# Shaping a Nanobody Interface on Cmr5

The target is Cmr5, a bacterial protein of the type III-B CRISPR system, whose effector complex recognizes and cuts RNA. The sequence used may be a single domain of it. The binder is a nanobody, a single antibody domain that contacts its target mainly through three loops, CDR1 to CDR3. Residues are numbered sequentially along each chain, not by an antibody scheme.

Target sequence: MTREQRRAKSTFERVSQHQGKEKTWRDQYGGMAHKIPVLVRQAGLAQTLAFVESRGKDPHRMLLADLAKTVELSKDALLKQSREAPLGEYLRLTREVLAVAQWYKRFAQSVLDVEAGAEE

Starting nanobody: QVQLQESGGGLVQPGGSLRLSCAASGSISGDSVMGWYRQAPGKQREPVAISISEDFQGYAEPVKGRFTISRDNAQNKVYLQMNSLKPEDTAVYYCWLFIPARNTDSWGQGTQVTVSS

In silico complex, binder last:
Amino acid sequence: MTREQRRAKSTFERVSQHQGKEKTWRDQYGGMAHKIPVLVRQAGLAQTLAFVESRGKDPHRMLLADLAKTVELSKDALLKQSREAPLGEYLRLTREVLAVAQWYKRFAQSVLDVEAGAEE
Amino acid sequence: QVQLQESGGGLVQPGGSLRLSCAASGSISGDSVMGWYRQAPGKQREPVAISISEDFQGYAEPVKGRFTISRDNAQNKVYLQMNSLKPEDTAVYYCWLFIPARNTDSWGQGTQVTVSS
């Protein structure tokens, strides 16, 4: 199984755990999942993760935790590395998070029925 | 845009079996993600089964052990074998295809499965 297939599998399993949540919860989780790839590309990894954390609602905290686990880190380690990693490791982590976030965006749409622009 | 056409739905008694087929209008590569989703009246669409690769499949908890997804990339088809059917499996079943390299997905029109005495 390729790295991309492993990302897809892990993301599908984690997103599917939220399938029974109320629409407002799903919209907040999925709406943020749609934004992360563009925010990382435009504002960088550290600012994006800080933004998601600052929103503070349960769906946002869960998305951050899910994302961290999919890149094989704890939430705290992901946040710490985004602030403190040397440039080369920071850029590698940025590419890794972006690749995973694209799957969260896709499965937010197909599994949670949340489109881009949903109220996050 | 790949087009998907489902078939094999119908009326079946509890405990029965059905096999759904989905034909794709274009080539299905090994990196394509394929799946079956379902929607019962008044309910949200939900995942049923997903094939991430020939070696990796995922199933929703209510269907584990009863449903099997398979794919035939040479014939551009995906299947859902549904055994030990229950009334709660009654829904419209949709085929889904995602092509990561193109960042595009496609949905079929759906096929009705009704499990009733």

The structures and binding effects described here are all computed; none has been measured.

The site on Cmr5 is largely helical. Target residues F12, W103, F107 and V111 give it nonpolar surface, K9, K105 and R106 give it positive charge, and E4 and E13 add negative charge. In the starting model, binder residues I50 and I52 (CDR2) and W96 and F98 (CDR3) supply much of the nonpolar contact. Binder D105 forms a salt bridge with target R106, and framework residue R45 forms one with target D113. The starting nanobody is the first working design, and each design below is compared with the working design of its moment.

## 1. W96→G

This substitution replaces a large aromatic residue in CDR3 with glycine, which has no side chain. The design ranks far worse, so the starting nanobody remains the working design. W96 lies against R106, F107 and S110 of the target. With G96 the model no longer settles on a reliable placement, so no new contacts can be read. The likely reason is the loss of a broad nonpolar surface that glycine cannot replace.

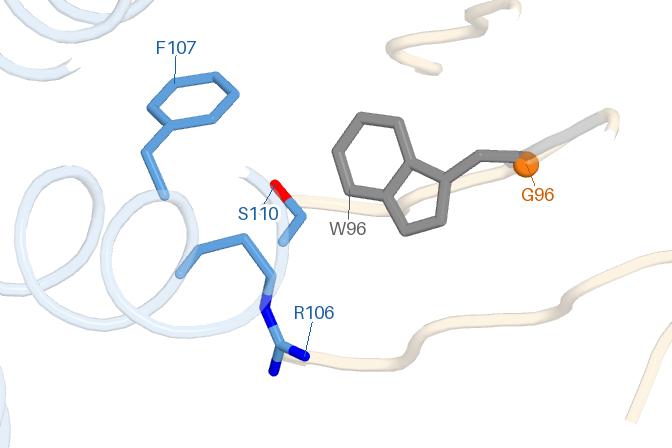
W96→G laid onto the starting design's pose, with the old side chain in gray, the new one in orange and target residues R106, F107 and S110 in blue. The close-ups each come from a single predicted structure, whose polar contacts are dashed; some don't hold up in repeat predictions, and the text doesn't count them.

## 2. I50→F

Position 50 is in CDR2, where isoleucine sits against target residues F12 and F107. The substitution brings in a larger, flat aromatic ring. The calculation strongly disfavors it, and the working design is unchanged. The modelled complex again loses a dependable pose. Both side chains are nonpolar, so polarity is not the issue; the added bulk of phenylalanine may be more than this spot accommodates.

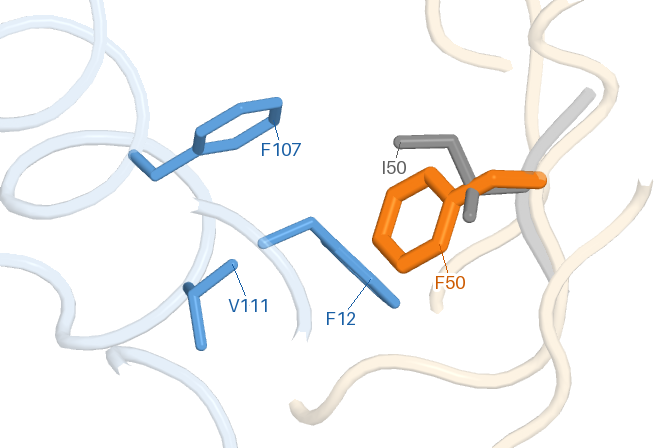
I50→F laid onto the starting design's pose, with target residues F12, F107 and V111.

## 3. S53→H

S53, also in CDR2, has only marginal contact with target Q5. Histidine is larger and carries a polar ring. The predicted effect is strongly negative, and the working design stays as it was. No trustworthy placement emerges for H53. Since S53 contributes so little to begin with, the contacts do not explain so large a drop.

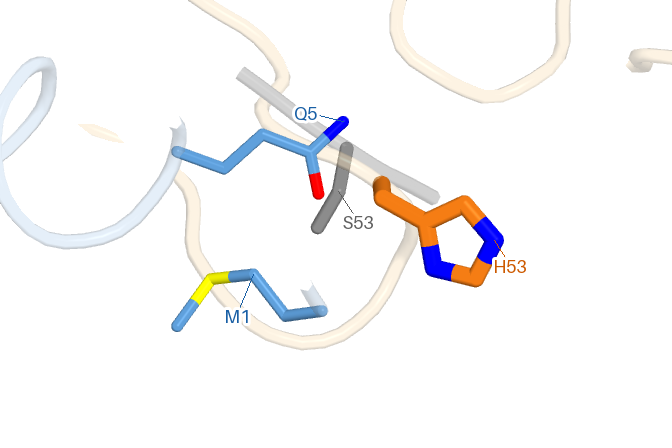
S53→H in CDR2, with target residues M1 and Q5.

## 4. S53→F

The same position now receives a nonpolar aromatic residue. This design ranks about level with the working design, which is kept. F53 reaches target residues E4, Q5 and W103, while binder D55 gains a hydrogen bond to Q5 and D105 gains one to Q109. In exchange, Y37 loses contact with V111, I52 with Q5, and F56 with M1. The new contacts may simply be offset by those given up. Bulk alone is evidently not forbidden at position 53, which leaves the histidine result unexplained.

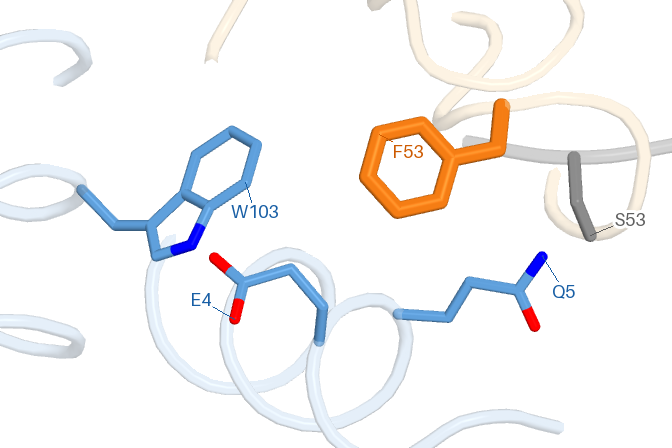
S53→F in CDR2, with target residues E4, Q5 and W103.

## 5. N103→D

N103 is a CDR3 residue that hydrogen-bonds to target R106. Aspartate is nearly the same size but negatively charged. The design ranks better and becomes the working design. D103 forms salt bridges with both K105 and R106, and its backbone also hydrogen-bonds to R106. Elsewhere, F56 gains contact with Q5, Q57 gains a backbone hydrogen bond to K9, and P100 loses its contact with W103. Placing a negative charge beside two positive ones is the probable source of the gain.

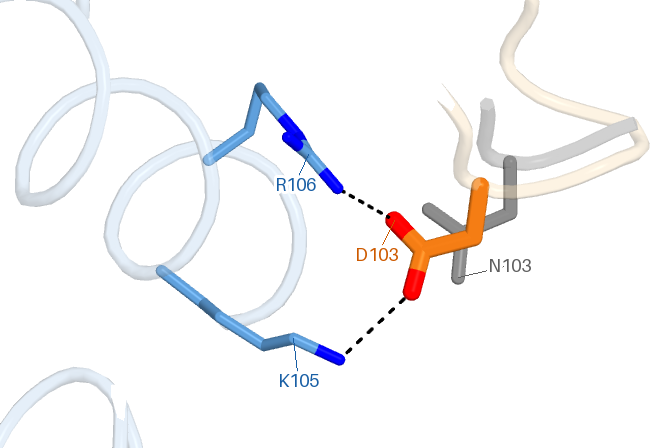
N103→D in CDR3, with target residues K105 and R106.

## 6. F98→D + T104→E

Both substitutions put negative charge into CDR3. F98 lies against target residues W103 and R106, whereas T104 only grazes R106. Together they make the design far less likely to bind, by the model, and the working design with D103 is retained. D98 does form a salt bridge with R106, but contact with W103 is gone and E104 finds no lasting partner. D105 also loses its salt bridge with R106, and W96 its contact there. A charge at 98 probably cannot stand in for aromatic contact with W103, though the two substitutions are not separated here.

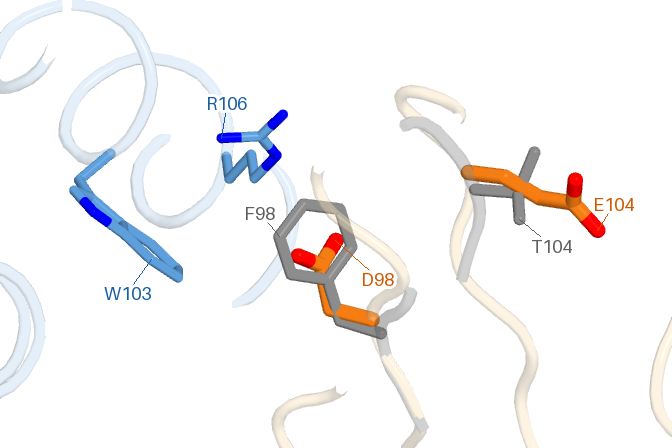
F98→D + T104→E in CDR3, with target residues W103 and R106.

## 7. G58→W + F98→W

This design places tryptophan in CDR2 and again in CDR3. G58 lies at the edge of target residues K9, F12 and E13, with little real contact; F98 still covers W103 and R106. The pair is expected to reduce affinity severely, and the working design does not change. Neither new side chain can be assigned a reliable position. The result does not show which tryptophan is responsible, or whether both are.

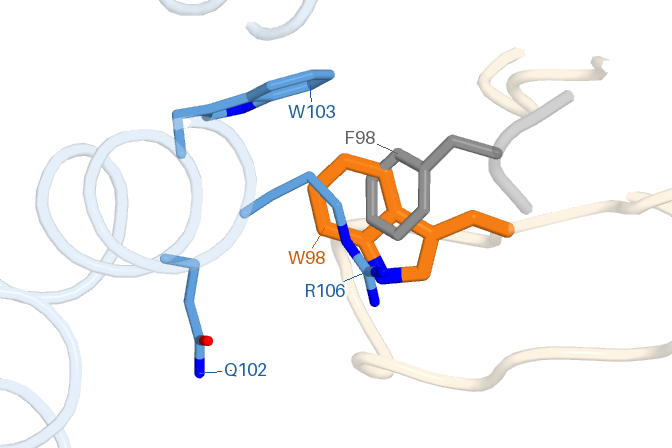
F98→W in CDR3, with target residues Q102, W103 and R106.

## 8. G58→A

Here position 58 gains only a methyl group. The calculation favors the substitution by a large margin, and the design carrying both D103 and A58 becomes the working design. A58 now rests against target F12, where glycine had hardly any contact. A small nonpolar group suits a nonpolar neighbor, but this one modest contact does not fully account for so large an effect.

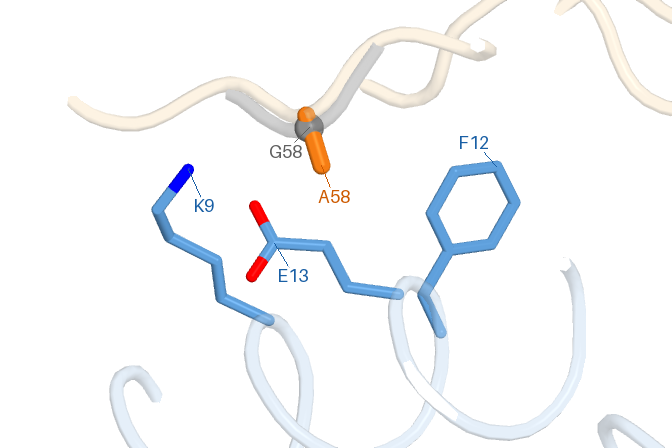
G58→A in CDR2, with target residues K9, F12 and E13.

## 9. P100→R

Position 100 in CDR3 lies close to target W103. Arginine replaces a compact, rigid residue with a long, positively charged one. The predicted effect is negligible, so the working design keeps P100. This is despite a salt bridge from R100 to target E4, a hydrogen bond to the backbone of A99, and continued contact with W103. Charged groups must shed water to make such contacts, and that cost may cancel the benefit.

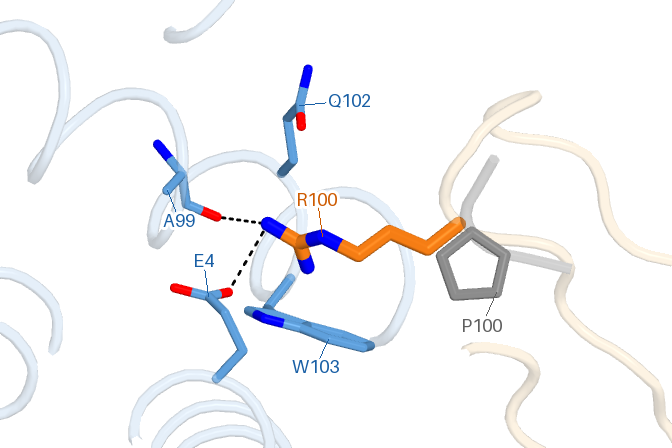
P100→R in CDR3, with target residues E4, A99, Q102 and W103.

## 10. F98→Y + P100→R

The arginine returns, now beside a tyrosine, which is a phenylalanine with an added hydroxyl group. The pair is expected to enhance affinity, and this becomes the working design, carrying A58, Y98, R100 and D103. Y98 keeps the contacts with W103 and R106 and adds a hydrogen bond to target Q102. R100 keeps its salt bridge with E4 and its bond to the backbone of A99, while its own backbone hydrogen-bonds to Q102. As R100 alone made no clear difference, Y98 seems to matter, through its polar group, but whether it would suffice without R100 is untested.

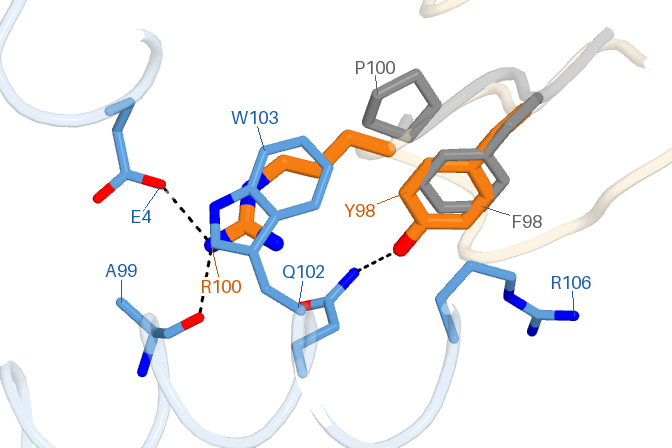
F98→Y + P100→R in CDR3, with target residues E4, A99, Q102, W103 and R106.

## 11. S29→N

S29 is in CDR1 and has no lasting contact with the target. Asparagine is somewhat larger and also polar. The design ranks on a par with the working design, which is retained. N29 makes no lasting contact either, consistent with a position outside the interface.

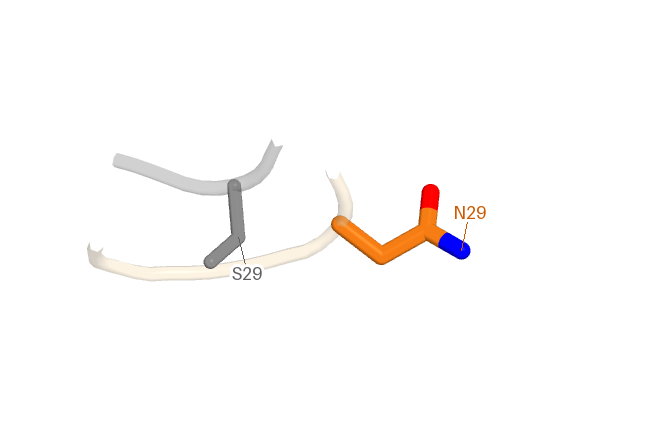
S29→N in CDR1, with no target residue close enough to be drawn.

## 12. A58→Y + Y98→G

One substitution enlarges the CDR2 side chain beside target F12; the other removes the CDR3 side chain that contacts Q102, W103 and R106. The combination ranks far worse, and the working design stands. Y58 still meets F12, but G98 has only traces of contact with W103 and R106, and the hydrogen bond to Q102 disappears. The whole nanobody shifts: Y37 and P47 lose V111, while G30 and I52 gain backbone hydrogen bonds to Q5. Loss of the aromatic ring at 98 is a plausible cause, but this design alone cannot separate it from the change at 58.

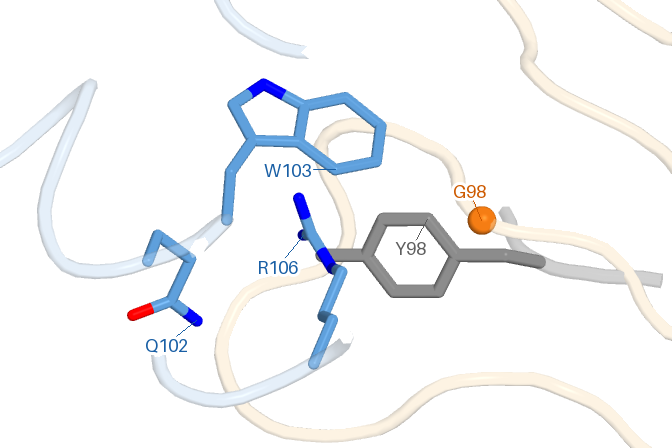
Y98→G in CDR3, with target residues Q102, W103 and R106.

## 13. Y98→N

Asparagine keeps a polar group at position 98 but is smaller and has no aromatic ring. By the model, this design is less likely to bind, and Y98 stays in the working design. N98 touches R106 but loses both W103 and the hydrogen bond to Q102. W96 also loses R106 and F107, though F56 gains R6 and K9. Polarity without the ring appears insufficient here.

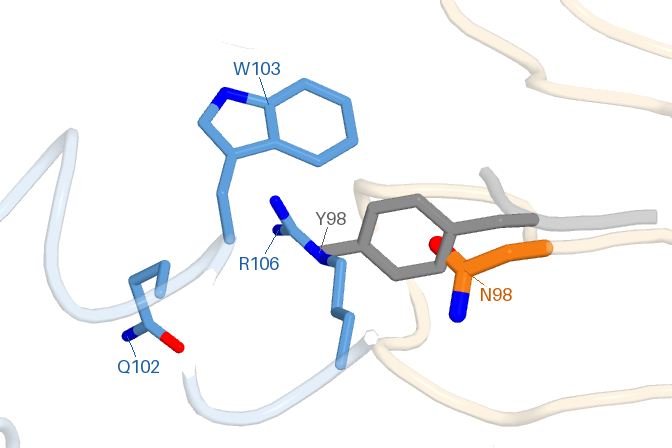
Y98→N in CDR3, with target residues Q102, W103 and R106.

## 14. Y98→G

Now the glycine substitution at 98 is made alone, with A58 left in place. It is heavily disfavored by the calculation, and the working design is unchanged. G98 has no steady contact with the target. Nearby, R100 loses its hydrogen bonds to A99 and Q102, and D103 its contact with Q102. Removing the tyrosine side chain is thus enough for a large predicted loss, without any change at 58.

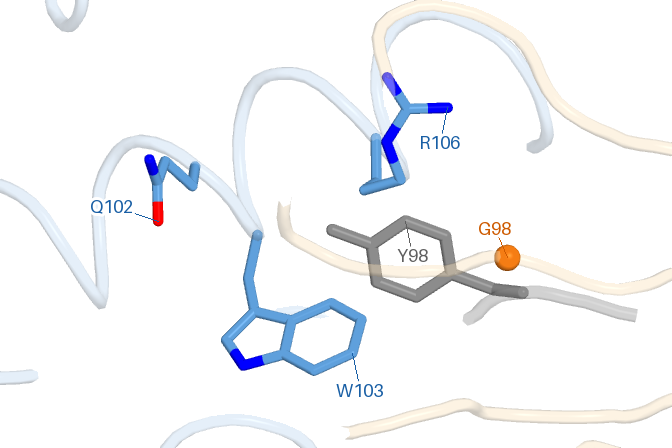
Y98→G in CDR3, with target residues Q102, W103 and R106.

## 15. I52→F + R100→K

I52, in CDR2, lies against target residues Q5, A8 and K9; R100 holds E4 through its charge. The substitutions introduce an aromatic ring at 52 and a different positive residue at 100. Together they leave the predicted ranking essentially unchanged, and the working design is kept. F52 gives up Q5 for F12, and K100 preserves the salt bridge with E4 and the bond to the backbone of A99. Keeping the positive charge at 100 probably helps the pair hold level.

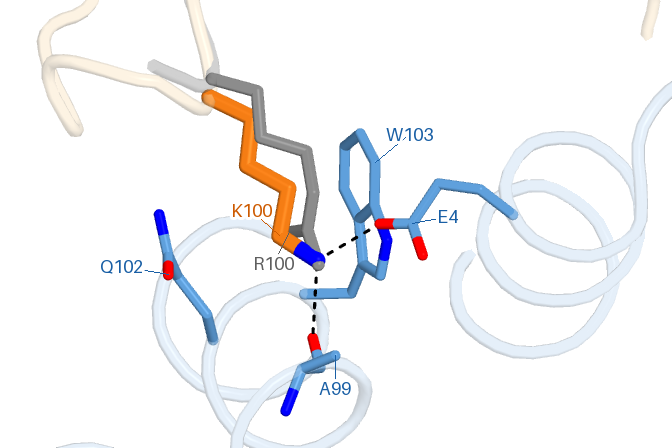
R100→K in CDR3, with target residues E4, A99, Q102 and W103.

## 16. F56→W + D105→Q

F56, in CDR2, touches target residues M1 and Q5, and D105, in CDR3, forms a salt bridge with R106. One substitution exchanges aromatic residues; the other removes a negative charge. No meaningful change in affinity is expected, and the working design remains. W56 keeps M1 but loses Q5, while Q105 stays against R106 without the salt bridge. D103 still pairs with R106, which may make the charge at 105 partly redundant.

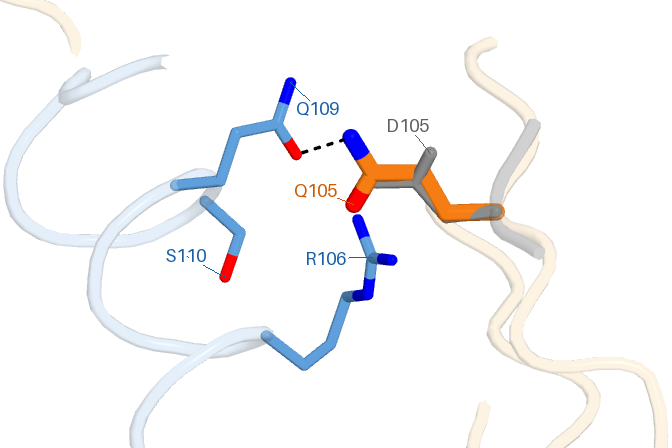
D105→Q in CDR3, with target residues R106, Q109 and S110.

## 17. I50→L

Leucine has the same size as isoleucine and is equally nonpolar, but branches differently. The model ranks this design and the working design as near equals, so I50 is kept. L50 maintains contact with F12 and F107, and F56 and A58 both gain K9. In contrast to phenylalanine, leucine adds no bulk, which may be why it is tolerated.

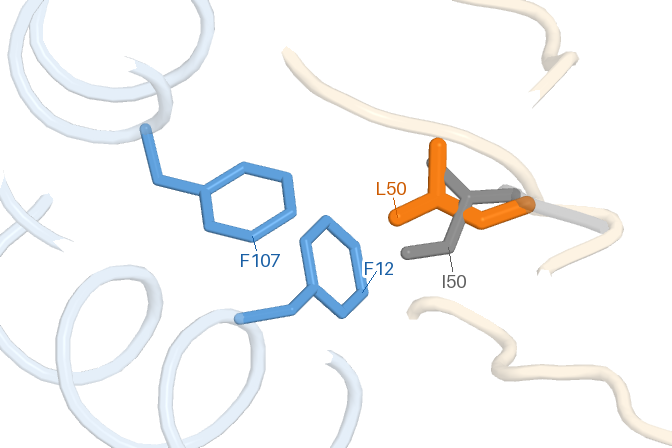
I50→L in CDR2, with target residues F12 and F107.

## The best design

The best design overall is the one from section 10. It differs from the starting nanobody by G58→A, F98→Y, P100→R and N103→D, and is predicted to bind far better.

Final nanobody: QVQLQESGGGLVQPGGSLRLSCAASGSISGDSVMGWYRQAPGKQREPVAISISEDFQAYAEPVKGRFTISRDNAQNKVYLQMNSLKPEDTAVYYCWLYIRARDTDSWGQGTQVTVSS

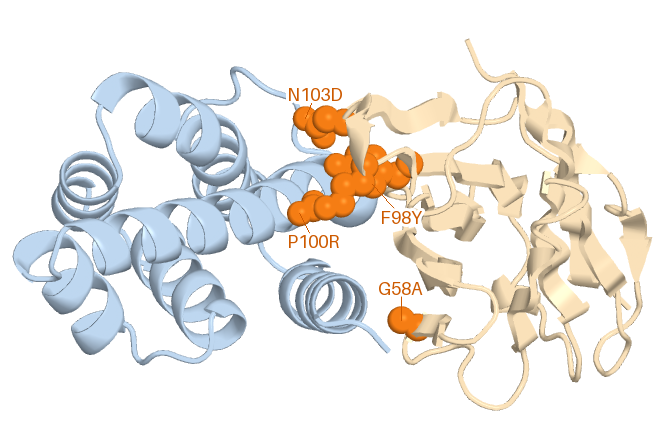
The whole final complex, with the target in pale blue, the nanobody in pale orange and the side chains that differ from the start as orange spheres.

## What this target wants from a binder

The predictions favor a nonpolar and aromatic core flanked by matched charges. In CDR3, W96 covers R106, F107 and S110, and replacing it with glycine is heavily penalized. Position 98 calls for an aromatic ring over W103 and R106. Tyrosine, which also bonds to Q102, is in the best design, while asparagine and glycine are disfavored; aspartate and tryptophan also fail, but only alongside other substitutions.

Around that core, the positive charges of K105 and R106 favor aspartate at 103. A positive residue at 100 can pair with E4, although arginine there brings no clear gain by itself. The charge at 105 looks less critical, with the caveat that its removal was tested together with F56→W.

In CDR2, position 50 suits a compact nonpolar side chain, either isoleucine or leucine, and phenylalanine is best avoided. Alanine at 58 is strongly favored over glycine; larger residues there appeared only alongside changes at 98, so their own effect is unknown. Position 53 accepts phenylalanine but not histidine, for reasons the contacts do not reveal. The framework contacts made by Y37, R45, P47 and W107 were never varied, so their importance remains an open question.